Mutating a minibinder against a NifB/NifX family protein

The target is a NifB/NifX family molybdenum-iron cluster-binding protein from Psychromonas.

Target sequence: MTLETQQLQIAFVSTDGLTVDGHFGSCEQFDIYTVDAQSYQKIGVREAKSGRGIEKNAIRAEIISDCHLMFCASIGGPAAARVIRTGIHPMKCKPLNNVYPTIEEQLQQLQQRIHSESLPPWLAKLTGQTETLSSRFDALA

Starting binder sequence: SRRELRERIDRFFFRLFRRIYDLYEEEGGLDADDDDDDVPSTPTDALYQRALRAMYFYFWVLN

Modelled complex:
């Protein structure tokens, strides 16, 4: 079976479920979506459990470890290193005139890139293969 | 080719992020309770932020 899959799973860090305005380390939840060239769909909301410092970042990364991308307004270096090592690409959204972009805008942009086959090479490989970013990191070891 | 160049740059970024992760691990920085700071507090933080920005710019802006 060699069907190319062009579906991404995305975690959004949002305080209202509509805008990408949250901080990875202090958010209360992750809004989870799937997106492909035809559609996008919310598949769940996951509670972002609190923990002590080093465990907090690892716990949060594990909660979204099945996602390819995570969109947030901010994330610190140690947290981002954990997220990337887990196999998730963090995308920081910059507000314009104190207005954060919406989840829907990000999904529509991703959908357009899937449709036009203009995703980054490492991400396009994930959607067409079973390899994860985490397994690529392990292979470099 | 343009495709080959993009894949070489992709591999470069993977290697770079692996090295940055190793630096954090050596420094004990993965244990730091500073998880929402967009302002770099160490040289490793600064390197990481520059690497992320460069990768984002190359793949998502210039593409």
């Amino acid at each position: 079976m060699t069907l190319e899959t062009q579906q991404l799973q995305i975690a959004f860090v949002s305080t209202d479920g509509l805008t990408v305005d949250g901080h990875f380390g202090s958010c209360e939840q992750f809004d989870i979506y799937t997106v492909d060239a035809q559609s996008y769909q919310k598949i769940g909301v996951r509670e972002a459990k609190s923990g002590r410092g080093i465990e907090k970042n690892a716990i949060r990364a594990e909660i979204i470890s099945d996602c390819h991308l995570m969109f947030c307004a901010s994330i610190g270096g140690p947290a981002a290193a954990r997220v990337i090592r887990t196999g998730i690409h963090p995308m920081k959204c910059k507000p314009l005139n104190n207005v954060y972009p919406t989840i829907e805008e990000q999904l529509q942009q991703l959908q357009q890139r899937i449709h036009s086959e203009s995703l980054p090479p490492w991400l396009a490989k994930l959607t067409g293969q079973t390899e994860t970013l985490s397994s690529r990191f392990d292979a470099l070891a | 080719s343009r495709r080959e160049l993009r894949e070489r740059i992709d591999r470069f970024f993977f290697r770079l992020f692996r090295r940055i992760y190793d630096l954090y691990e050596e420094e004990g920085g993965l244990d730091a309770d500073d998880d929402d700071d967009d302002v770099p507090s160490t040289p490793t933080d600064a390197l990481y932020q520059r690497a992320l920005r460069a990768m984002y710019f190359y793949f998502w802006v210039l593409n």

All structures and binding outcomes here are computed predictions, and none has been measured.

The first variant changes two binder loop residues, Asp35 to Leu and Asp's distant neighbor in the chain, Asn63, to His. Asp35 forms a salt bridge with target Lys56, while Asn63 grazes target Arg113 and Ser118. Engagement with the target likely fades. The variant cannot be placed reliably, so neither mutation can be singled out. The starting design remains the parent, the best design so far, from which the next variant is made.

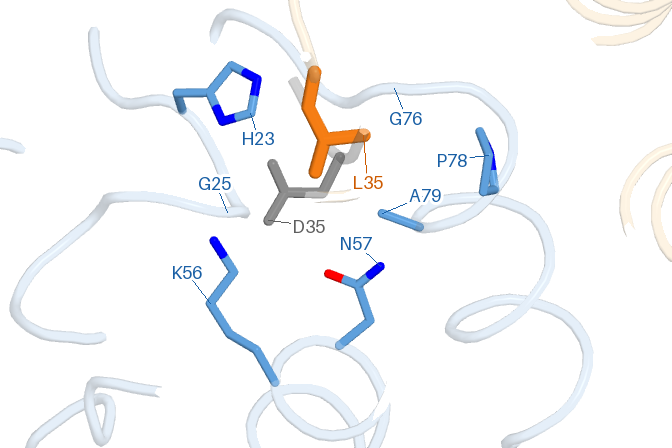
Asp35 to Leu near target Lys56 and Asn57, with the old side chain gray, the new one orange and target residues blue. These views use one predicted model apiece and draw its polar contacts as dashes; some don't hold up in repeat predictions, and the text doesn't count them.

Asp38 to Met replaces a loop residue that rests on target Ser74 and pairs with target Lys92. This should make binding no different. Methionine finds no lasting partner, suggesting that the salt bridge is dispensable.

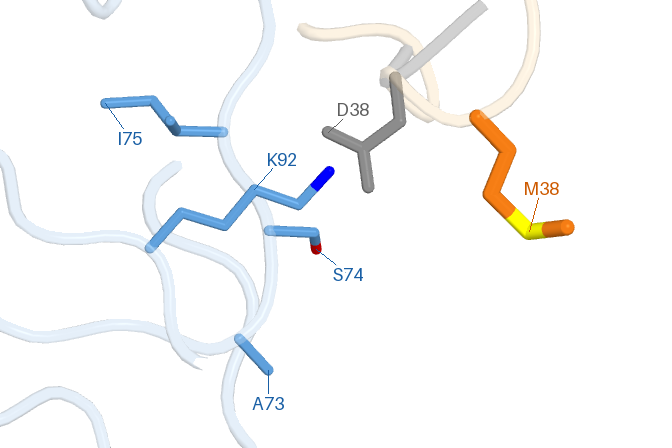
Asp38 to Met beside target Ser74 and Lys92.

Asp10 to Val comes with Asp36 to Met. In the binder's first helix, Asp10 lies against target Pro121 and Trp122, hydrogen-bonds to the latter's backbone and pairs with target Arg136. Loop residue Asp36 only brushes target His23. Against the parent, predicted binding is weaker. No dependable arrangement emerges. Valine cannot make aspartate's polar contacts, a plausible cost, though either mutation could be responsible.

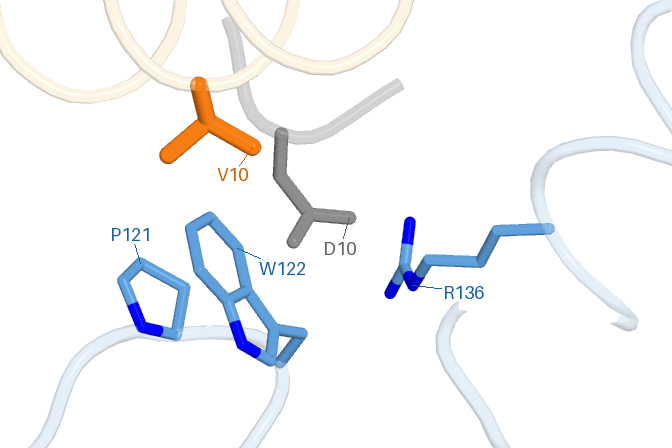
Asp10 to Val beside target Pro121, Trp122 and Arg136.

Arg18 to Asp reverses a charge in the first helix, where arginine leans on target Phe137 and Ala141. Binding is presumably maintained. Binder Asp18 and Asp22 both gain salt bridges to target Arg85, but losses elsewhere, including binder Asp10's hydrogen bond, may offset them.

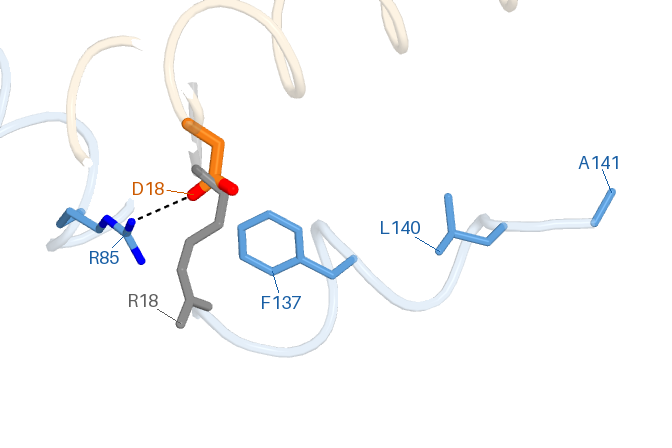
Arg18 to Asp with target Arg85, Phe137 and Ala141.

Leu52 to Met and Met55 to Phe alter the second helix. Leu52 scarcely reaches target Ile84, and Met55 sits against target His89. This sequence is predicted to bind more tightly and becomes the parent. Met52 meets target Pro90, while Phe55 spans target His89, Met91 and Trp122. Binder Tyr48 also gains a hydrogen bond to the backbone of target Ile75. Fuller nonpolar packing along the target's strand probably helps, but the credit belongs to the pair.

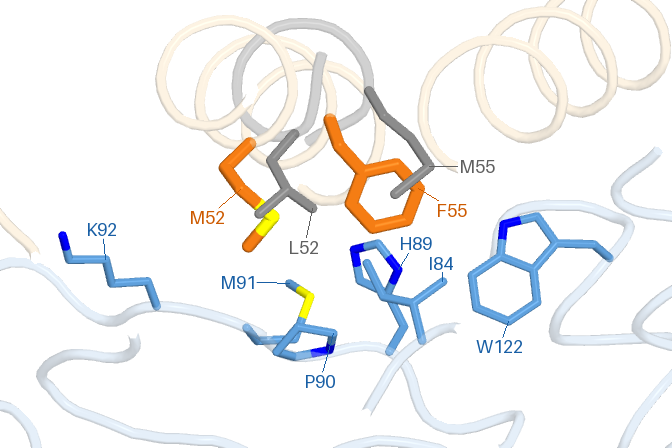
Leu52 to Met and Met55 to Phe near target His89, Pro90, Met91 and Trp122.

Phe17 to Val replaces a first-helix ring that contacts target Ile84 and His89. Engagement likely fades sharply. Valine keeps only the Ile84 contact, and binder Leu30 leaves target Arg82. Valine branches close to the backbone and suits helices poorly, which may matter beyond its smaller size.

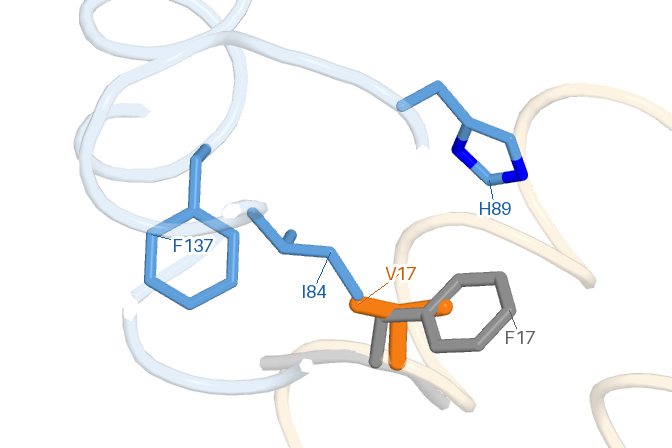
Phe17 to Val beside target Ile84 and His89.

Gln49 to Tyr is paired with Asn63 to Tyr. Gln49, in the second helix, grazes target Lys92, and the terminal Asn63 now rests on target Pro120. The mutations should make binding much weaker. Tyr49 still hardly engages, while Tyr63 spreads over target Leu119, Pro120 and Pro121. Binder Asp10 loses target Pro121, and binder Arg53 approaches the like-charged target Lys94, so the added bulk may unsettle the wider fit.

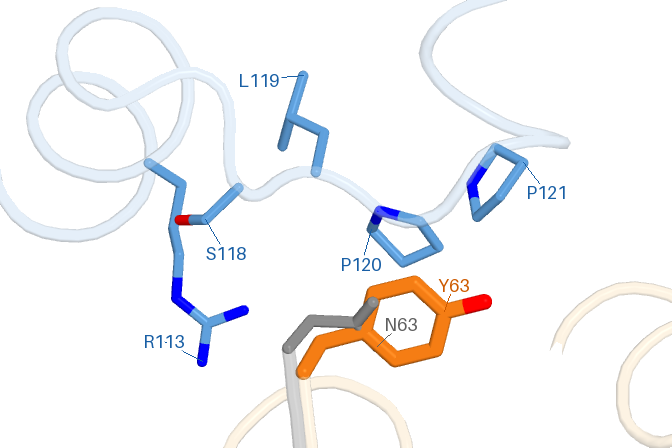
Asn63 to Tyr with target Leu119, Pro120 and Pro121.

Arg6 to Lys swaps one positive residue for another early in the first helix, against target Pro121. Compared with the parent, modelled binding is equivalent. Lysine keeps that contact, so arginine's particular head group seems unnecessary.

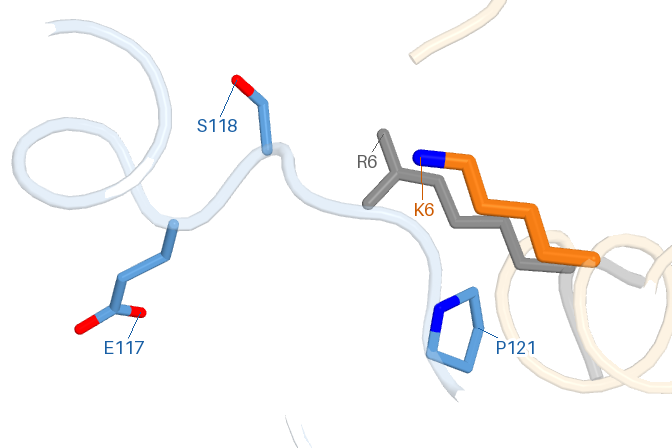
Arg6 to Lys near target Glu117, Ser118 and Pro121.

Phe59 to Trp enlarges a second-helix ring nestled among target Leu69, Met91, Leu110, Pro120 and Leu123. The residue's backbone also hydrogen-bonds to target Arg113. Binding is presumably greatly reduced. The binder has no convincing placement, and a reasonable inference is that this hydrophobic pocket lacks room for tryptophan.

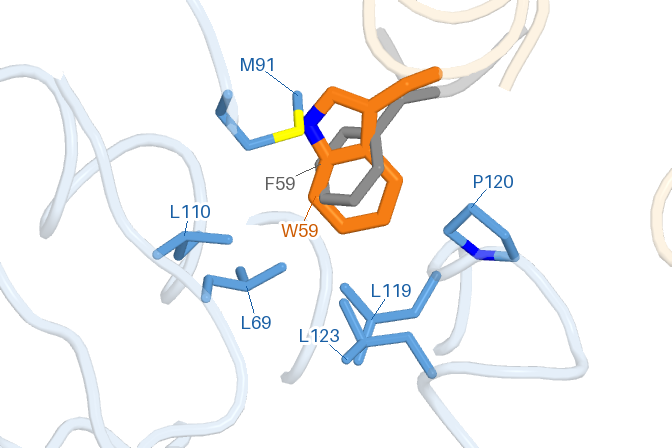
Phe59 to Trp among target Leu69, Met91, Leu110 and Leu123.

Phe14 to Lys and Tyr24 to Pro both fall in the first helix. Phe14 touches target Leu140, and Tyr24 lies over target Gly77 and Pro78. This sequence is predicted to bind far more loosely. Its contacts cannot be read with confidence. Lysine puts charge at a nonpolar contact and proline can disrupt a helix, so either could do the damage.

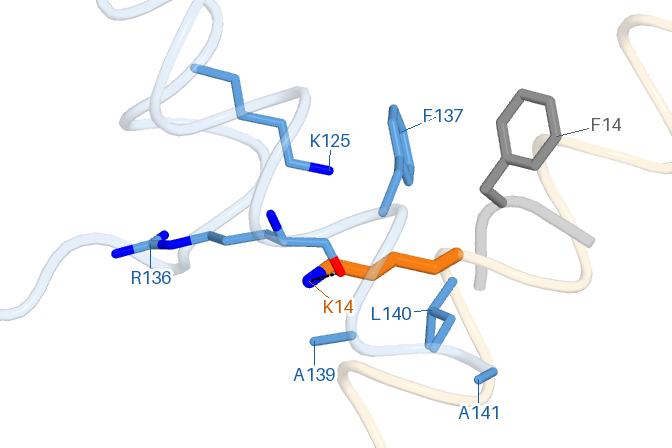
Phe14 to Lys near target Arg136, Phe137 and Leu140.

Arg6 to Leu removes the charge from the binder residue resting on target Pro121. Engagement likely intensifies, and this variant becomes the parent. Leucine holds the same contact, while binder Met52 gains target Lys92 and binder Asn63 gains target Leu119. A nonpolar, helix-friendly side chain may suit the proline ring better than arginine or lysine does.

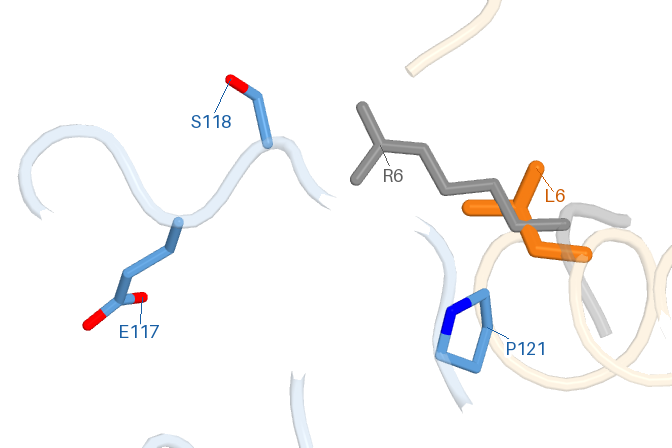
Arg6 to Leu near target Glu117, Ser118 and Pro121.

Tyr56 to Gln changes a second-helix residue that only skims target Lys92 in the parent. It should make binding tighter, and it is carried forward. Glutamine fits against target Met91 and Lys92 and hydrogen-bonds to the latter's backbone. Its flexible amide probably reaches a partner on the strand that the rigid ring cannot.

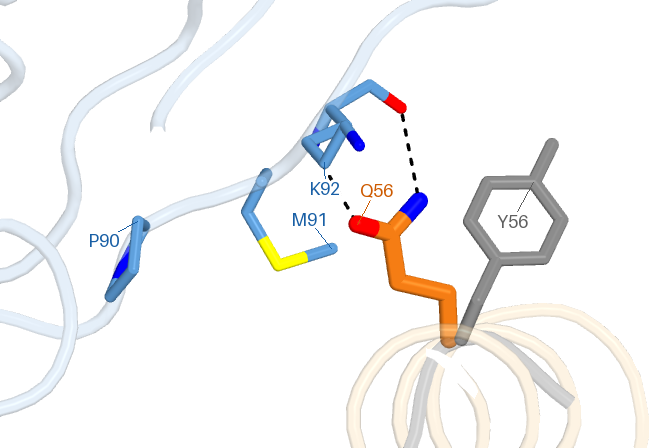
Tyr56 to Gln along target Pro90, Met91 and Lys92.

Phe17 to Asn comes with Gly29 to Leu. Phe17 contacts target Ile84 and His89, and loop residue Gly29 brushes target Pro78. Against the parent, predicted binding is stronger, so both mutations are kept. Asn17 retains only Ile84, and Leu29 remains marginal. These contacts do not explain the gain. Valine at position 17 also loses target His89, so that loss alone is unlikely to account for its poor result.

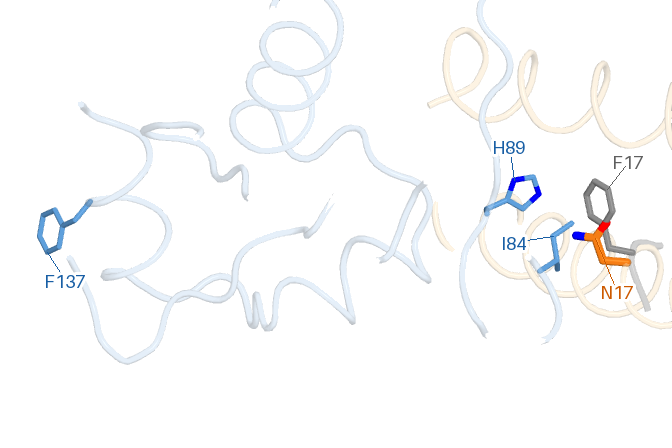
Phe17 to Asn beside target Ile84 and His89.

Trp60 to Tyr shrinks a second-helix ring that lies against target Phe71, Met91, Gln109 and Arg113. Binding is presumably maintained, and the parent stays. Tyrosine keeps target Met91 and Gln109, along with the hydrogen bond from its backbone to target Arg113. A smaller aromatic appears sufficient here.

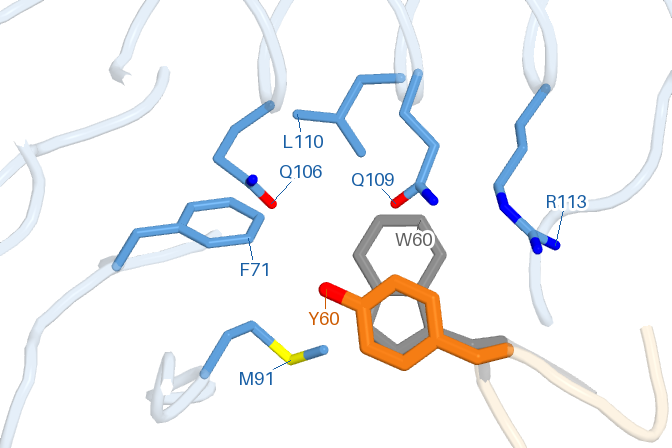
Trp60 to Tyr among target Phe71, Met91, Gln109 and Arg113.

Leu29 to Ile and Asp31 to Tyr alter the binder's loop, where Leu29 grazes target Pro78 and Asp31 forms a salt bridge with target Arg82. The sequence is expected to bind about as tightly, and neither mutation is kept. Ile29 stays peripheral, while Tyr31 lies against target Ile54 and Arg82. New packing may compensate for the lost charge pair.

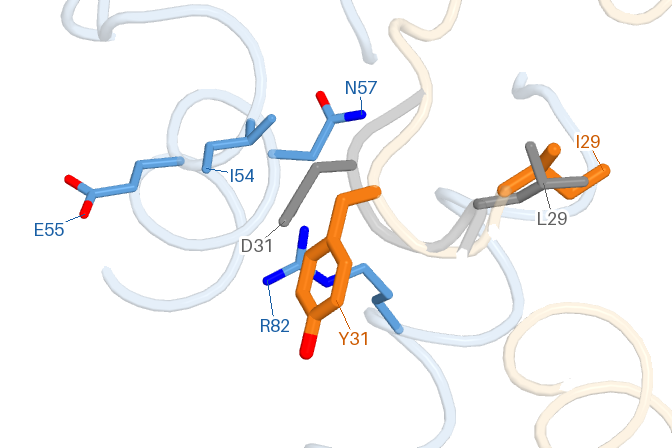
Asp31 to Tyr and Leu29 to Ile, with target Ile54 and Arg82.

Leu6 to Lys is combined with Phe55 to Trp. Leu6 touches target Pro121, and Phe55 touches target His89, Met91 and Trp122. Engagement likely fades. Lys6 keeps its contact. Trp55 hydrogen-bonds to target His89 and trades target Met91 for Pro120, while binder Phe59 loses target Leu69. The larger ring may disturb the neighboring pocket, but the earlier variants at position 6 suggest that giving up leucine could suffice.

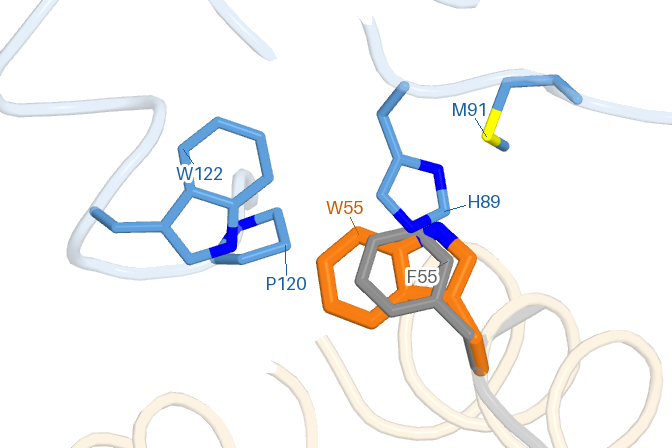
Phe55 to Trp among target His89, Met91, Pro120 and Trp122.

Tyr24 to Leu replaces the first-helix ring covering target Gly77, Pro78 and Ala81. It should make binding much weaker. Leucine hardly reaches those residues, and despite new contacts elsewhere, binder Tyr48 loses target Gly76 and its hydrogen bond to target Ile75. A broad ring probably both covers this patch of small residues and helps position Tyr48.

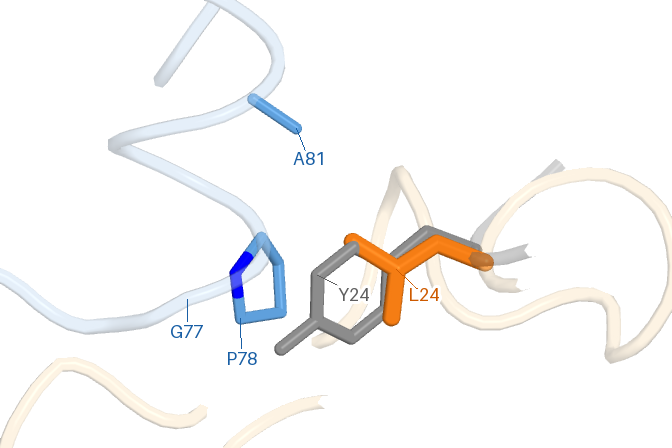
Tyr24 to Leu over target Gly77, Pro78 and Ala81.

The best design overall carries Arg6 to Leu, Phe17 to Asn, Gly29 to Leu, Leu52 to Met, Met55 to Phe and Tyr56 to Gln. It is predicted to bind far better than the start, with a confidently modelled interface.

Final binder sequence: SRRELLERIDRFFFRLNRRIYDLYEEEGLLDADDDDDDVPSTPTDALYQRAMRAFQFYFWVLN

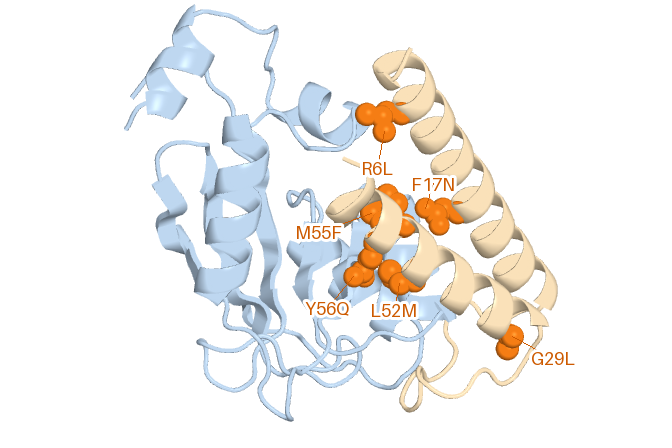
The final complex, with the target pale blue, the binder pale orange and side chains that differ from the start as orange spheres.

The predictions favor a binder whose second helix follows the target's strand from His89 to Lys92 and fills the adjoining hydrophobic pocket. On the binder, that means phenylalanine at 59, tryptophan or tyrosine at 60, Met52 together with Phe55, and glutamine at 56 to bond with the target's backbone. The first helix does best with nonpolar Leu6 against target Pro121 and keeps Asp10 at the backbone of target Trp122. Binder Tyr24 and Tyr48 cover the patch around target Gly77, while binder Asn17 and Leu29 are supported only as a pair.

The predictions argue most directly against tryptophan at binder position 59, valine at 17 and leucine at 24. Lysine at 14 with proline at 24, or tyrosines at both 49 and 63, are also strongly disfavored, though the blame within each pair is unresolved. Gaining or losing salt bridges at binder positions 18, 31 and 38 changes little, so the predictions favor attention to side-chain fit and hydrogen bonds to the target's backbone.